# Side-chain replacements in a minibinder against an anti-sigma factor antagonist

A serine at the start of a helix, flanked by an aspartate and a second serine, marks the site considered here on an anti-sigma factor antagonist from Alphaproteobacteria. The surrounding surface mixes nonpolar side chains with lysines and arginines.

Target sequence: MNLYAESRGGALVVSVNEERLDAAIAIRFKERMREVTSQPGGRVVLDMSQVEFLDSSGLGAVVAVMKSLTPDRRLELAGLTANVERVFRLTRMDSVFVMHENVEAALRAGLRHVG

Starting design, a 94-residue minibinder: HLTEEEKERKRMTIPLIKQFLALAEKPGMPAELVEDNVALFNVLMRLGDPELRRLHAEFKKEAAKAKNIQELLKVHVKYNKKAVEILERQIANS

The predicted pose of the binder on its target:
Amino acid sequence: MNLYAESRGGALVVSVNEERLDAAIAIRFKERMREVTSQPGGRVVLDMSQVEFLDSSGLGAVVAVMKSLTPDRRLELAGLTANVERVFRLTRMDSVFVMHENVEAALRAGLRHVG
Amino acid sequence: HLTEEEKERKRMTIPLIKQFLALAEKPGMPAELVEDNVALFNVLMRLGDPELRRLHAEFKKEAAKAKNIQELLKVHVKYNKKAVEILERQIANS
């Protein structure tokens, strides 16, 4: 399963290069996330902008990754597509996750302007 | 009396539960998928109304008695079915 990880602006940005995050790849997704977050660090921004479909196992896997990173690292989400964002909003997962419109917005939110 | 937003949230939750139930009917569901779906169920019920939270409390008591993943799966399936029944009734009666 295709994940790409890159350190940017004080965060680890992990891009999910899959159209579907479902039961077929959920375990591999969790394994890849563990691998790319194996070193200590700060925020993890999960770029889901290519993900068009999410089933219960995919959603469960995202929750499991968040739990595995807490409290040491904070998992934040970025770029949810319309279908996926609807799932998160209607299941109240928007009260569980910090969600950004895109990765750039997530990186800006990590910068505080003392003004 | 449910707002339209509350009804829509319940309507969205039902398909997620049914996706899990359909997956659970297949033999050989990996233990890790069972655990992930239990974690999802815990979050969904904890964020739910008082009736769903009471169901969740019952689930936790029974799940704690499970001796292995197969027993946990059976308890989880049982309570997911009960959750669907509650949600469907709440939507119909709203």

That serine, target S56, meets L16 and Q19 from the binder's first helix and N37 and L40 from its second. Each round makes one replacement in the best design so far and is judged against it. All structures and outcomes here are computed predictions, not laboratory measurements.

## Round 1: Q19→N

Q19→N, in the first helix, leaves predicted binding about unchanged. The shorter amide still lies against target D55 and hydrogen-bonds to the S56 backbone. Added contact with S56 brings no clear benefit, and Q19 stays.

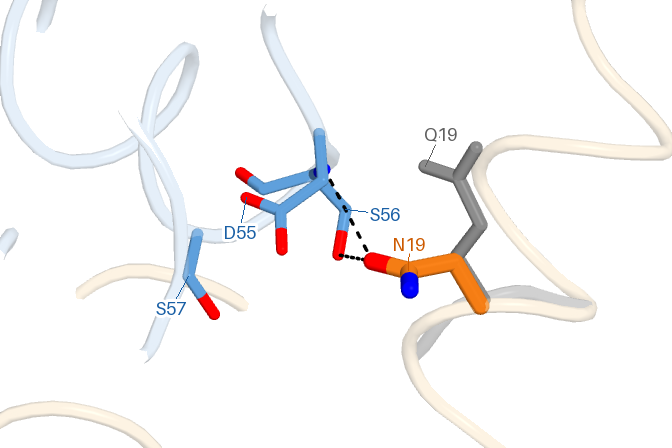
Q19→N beside target D55, S56 and S57, with the old side chain gray, the new one orange and target residues blue. Throughout, dashed lines are the polar contacts of just the one model drawn; the text follows the consensus of the predictions, so the two can differ.

## Round 2: L16→K

L16→K, in the first helix, gives a large predicted loss. Leucine rests against target S56, whereas the lysine variant cannot be placed reliably on the target. The cost of partly burying a charge is a plausible cause. L16 is retained.

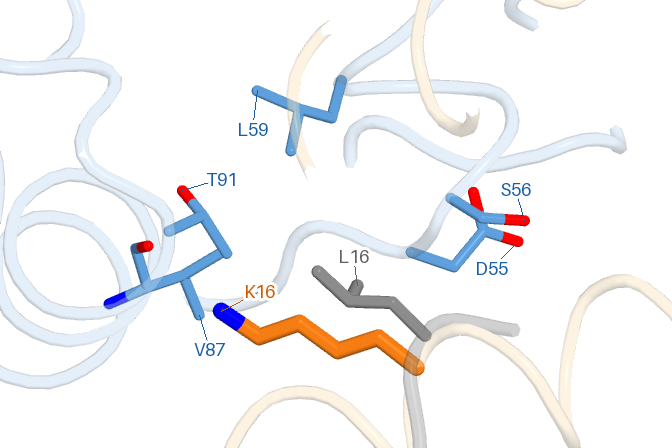
L16→K, laid onto the earlier design's pose, near target D55, S56, L59, V87 and T91.

## Round 3: M12→F

With M12→F, predicted affinity increases. This first-helix methionine touches target R86, V87 and L90, while phenylalanine gives up R86 and reaches T91. Its broad, rigid ring probably fits this largely nonpolar patch better. F12 is carried forward.

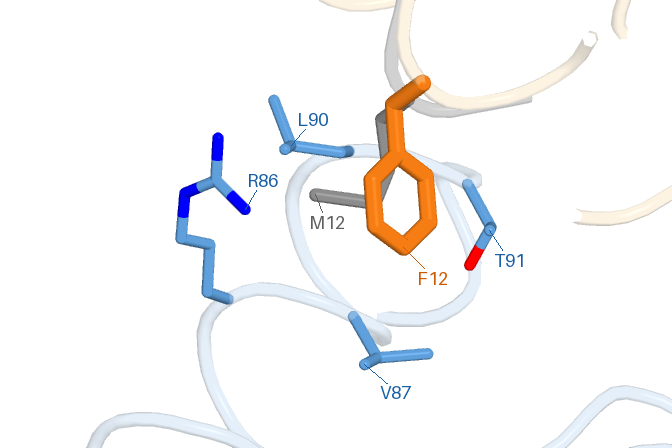
M12→F with target R86, V87, L90 and T91.

## Round 4: D36→S

D36→S, in the second helix, produces a large predicted gain. A salt bridge to target K30 becomes a hydrogen bond, and contact with target G60 persists. Binder L40 now also reaches G60, binder E32 trades packing against K30 for a backbone hydrogen bond, and binder N37 loses its hydrogen bonds to target S56 and S57.

Glycine leaves the target's backbone exposed, so a small neutral side chain may settle there more easily than a carboxylate, which is costly to strip of water. S36 joins F12 in the best design so far.

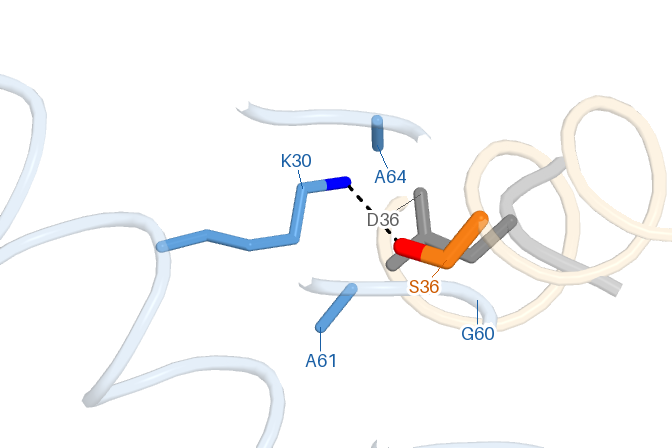
D36→S with target K30, G60, A61 and A64.

## Round 5: Q19→D

Q19→D makes little difference to predicted binding. Glutamine hydrogen-bonds to target S56, including its backbone, whereas aspartate only grazes that residue. Those bonds therefore seem dispensable, but Q19 remains.

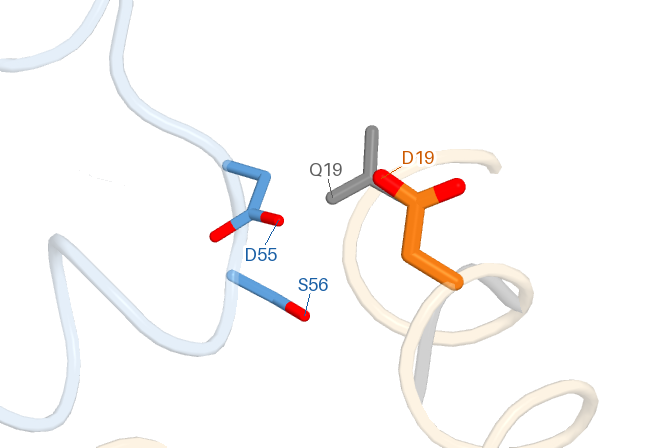
Q19→D near target D55 and S56.

## Round 6: R9→Q

After R9→Q, in the first helix, predicted affinity holds about level. Both side chains lie against target L90 and R92. Glutamine removes a positive charge close to R92, so that repulsion appears to cost little. The replacement is not adopted.

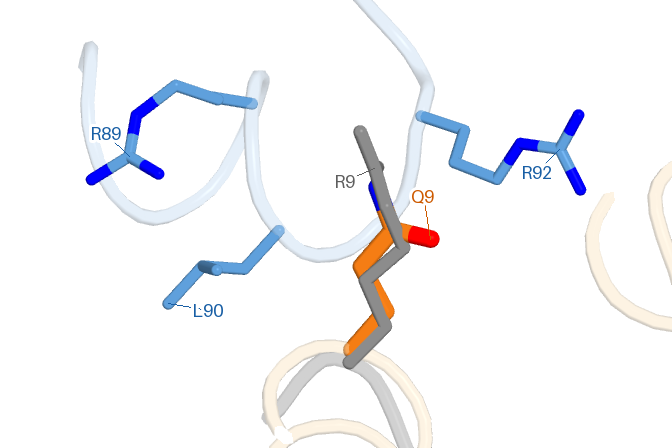
R9→Q beside target R89, L90 and R92.

## Round 7: R9→I

R9→I performs about as well in silico as the best design so far. Isoleucine also keeps the contacts with target L90 and R92, suggesting that charged, polar and nonpolar side chains can all serve here. R9 stays.

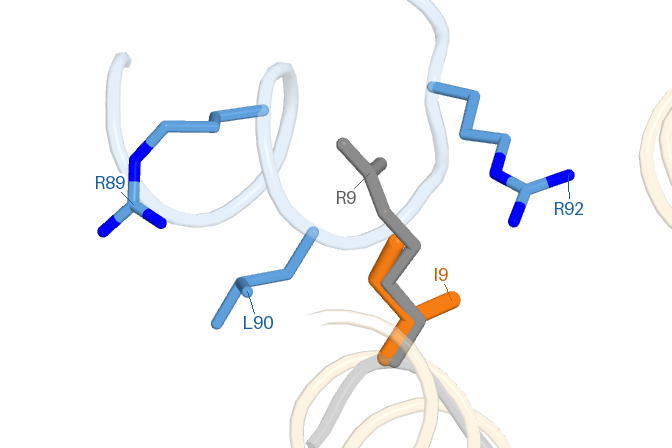
R9→I beside target R89, L90 and R92.

## Round 8: L47→Y

L47→Y makes the design far less likely to bind, by the model. This second-helix leucine sits against target R92 and makes a backbone hydrogen bond to it, while tyrosine scarcely meets it. Binder L40 also loses target G60, and binder L44 loses target M93, as though the larger ring displaces the helix. L47 is kept.

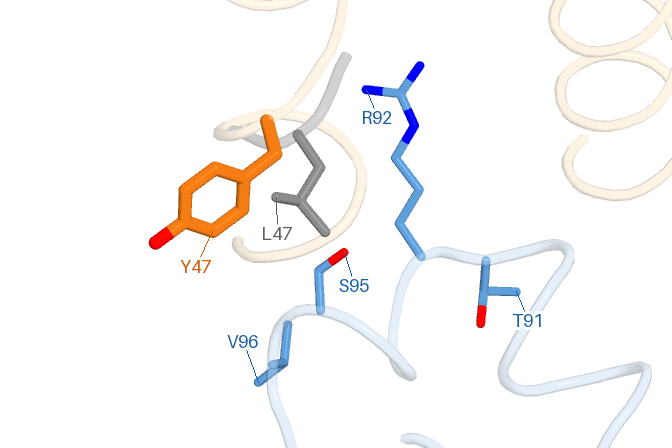
L47→Y with target T91, R92, S95 and V96.

## Round 9: A39→D

With A39→D, in the second helix, predicted binding is essentially unchanged. Contact with target A64 gives way to a salt bridge with target K67. The ion pair may only repay the lost packing and the cost of desolvation. A39 remains.

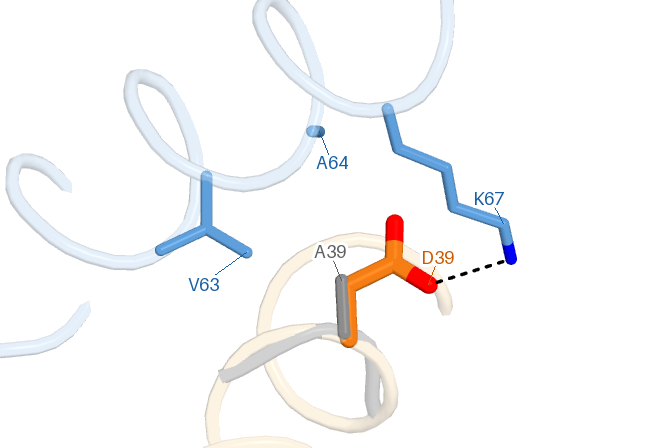
A39→D near target V63, A64 and K67.

## Round 10: E32→W

E32→W, in the second helix, underperforms in silico. Glutamate touches target I27, makes a backbone hydrogen bond to K30 and pairs with R34. Tryptophan spreads over target A26, I27, K30, A61 and A64 but forfeits those polar interactions, and binder S36 loses its hydrogen bond to K30. The wider coverage apparently cannot compensate, and E32 is retained.

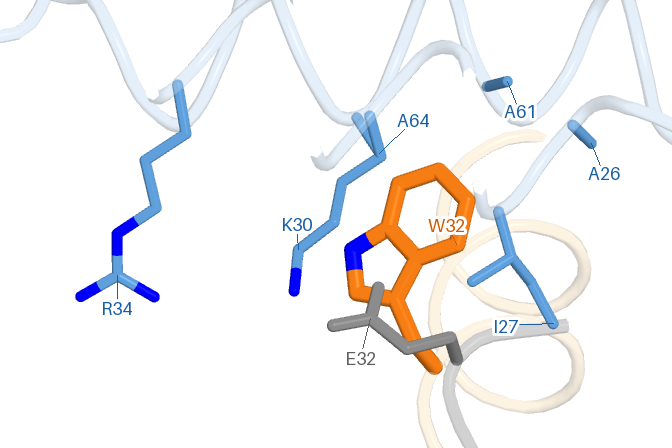
E32→W among target A26, I27, K30, R34, A61 and A64.

## Round 11: Q19→K

With Q19→K, predicted affinity decreases sharply. Glutamine bonds to target S56, but the variant has no dependable modelled pose, so its contacts cannot explain the result. Since asparagine and aspartate are tolerated, lysine's length or positive charge may be responsible, despite the nearby target D55. Q19 stays.

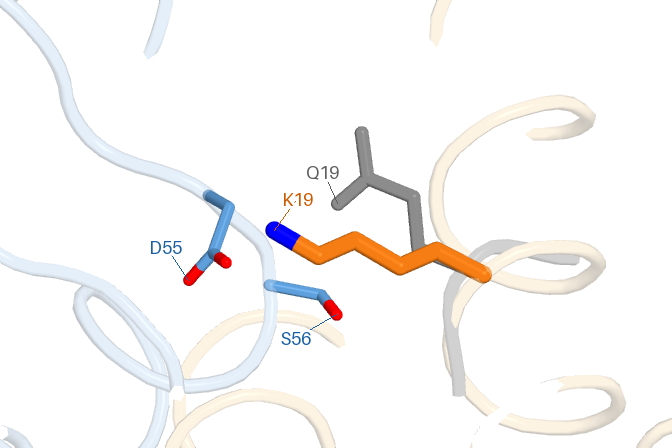
Q19→K, laid onto the earlier design's pose, near target D55 and S56.

## Round 12: L16→I

L16→I reduces predicted binding. Leucine's packing against target S56 dwindles to marginal contact with S56 and T91, although binder Q19 gains contact with target D55. The two isomers are similarly hydrophobic, so shape probably matters here as well as polarity. L16 is kept.

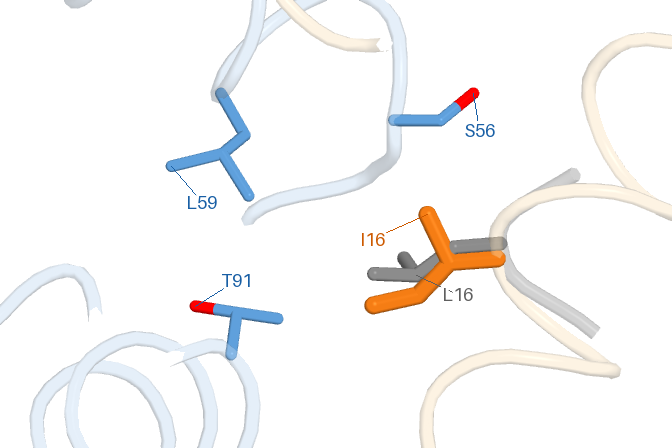
L16→I with target S56, L59 and T91.

## Round 13: F12→L

F12→L brings a large predicted loss. Leucine keeps target V87 and L90 but misses T91, as methionine does, which supports the idea that the ring's reach matters. A new hydrogen bond from binder R9 to the target L90 backbone and contact between binder Q19 and target D55 do not offset the loss. F12 remains.

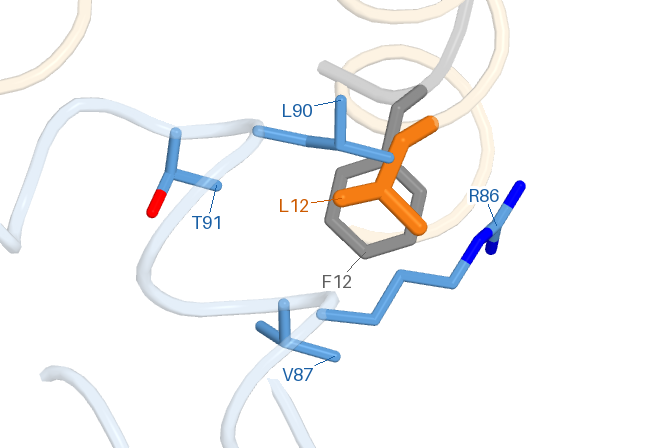
F12→L with target R86, V87, L90 and T91.

## Round 14: E8→K

E8→K, a charge reversal in the first helix, leaves the design about as likely to bind, by the model. Either side chain touches target L90. The salt bridge from E8 to target R86 in the starting complex is already absent from the best design so far, which may explain the indifference. E8 stays.

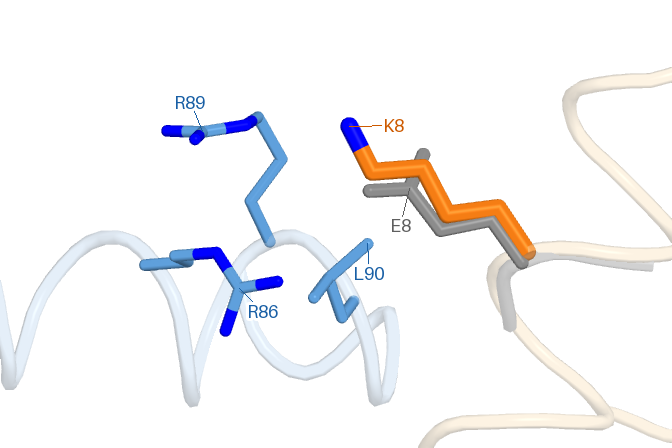
E8→K near target R86, R89 and L90.

## Round 15: N37→M

N37→M, in the second helix, has no clear effect on predicted affinity. Asparagine only brushes target S56, while methionine lies against it, and binder Q19 gains packing and a hydrogen bond with target D55. More contact alone seems insufficient, and the replacement is set aside.

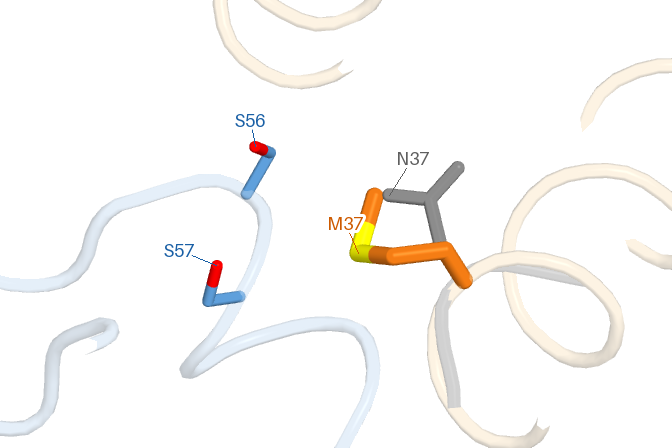
N37→M beside target S56 and S57.

## Round 16: N37→H

N37→H outperforms the best design so far in silico. In place of asparagine's glancing contact, histidine fits against target S56 and S57 and hydrogen-bonds to both, while binder L23 regains contact with target A23. The comparison with methionine suggests that the benefit comes from combining reach with hydrogen bonding. H37 is adopted.

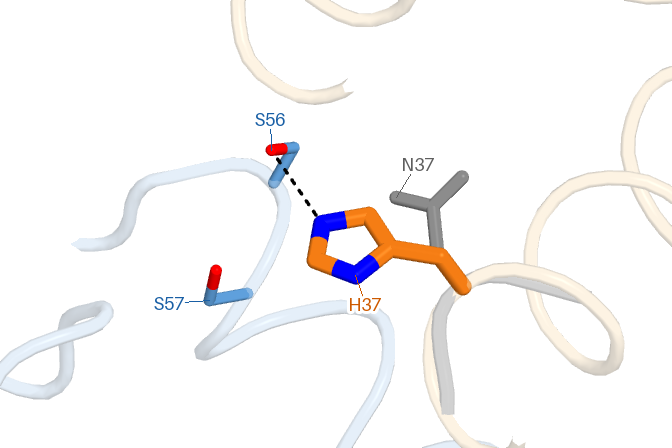
N37→H beside target S56 and S57.

## M12→F + D36→S + N37→H

The best design overall carries M12→F + D36→S + N37→H. Its predicted binding is greatly improved over the start, and its interface is modelled with confidence.

Final sequence: HLTEEEKERKRFTIPLIKQFLALAEKPGMPAELVESHVALFNVLMRLGDPELRRLHAEFKKEAAKAKNIQELLKVHVKYNKKAVEILERQIANS

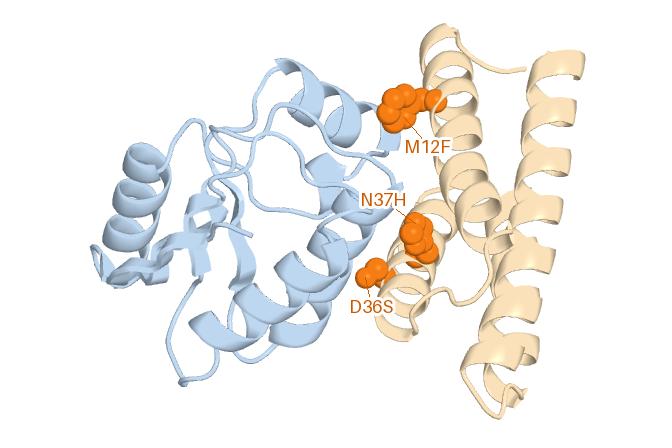
The whole final complex, with the target pale blue, the binder pale orange and the side chains changed by M12→F + D36→S + N37→H as orange spheres.

## What the target wants from a binder

On the binder's first helix, the predictions favor an aromatic ring at position 12, spanning target V87, L90 and T91, and leucine at 16 against target S56. On the second, they favor glutamate at 32 near target K30 and R34, a small neutral hydrogen-bonding residue at 36 over target G60, and histidine at 37 engaging target S56 and S57. Leucine at 47 suits target R92. Binder L40, V43 and L44 supply nonpolar contact across target L59, G60, T91 and M93, though they are not varied here.

Binder positions 8, 9 and 39 tolerate the replacements tried, and neither relieving a like-charge pairing nor adding a salt bridge there yields a predicted gain. Position 19 accepts either amide or aspartate. The predictions disfavor lysine at 16 or 19, isoleucine at 16, leucine at 12, tryptophan at 32 and tyrosine at 47.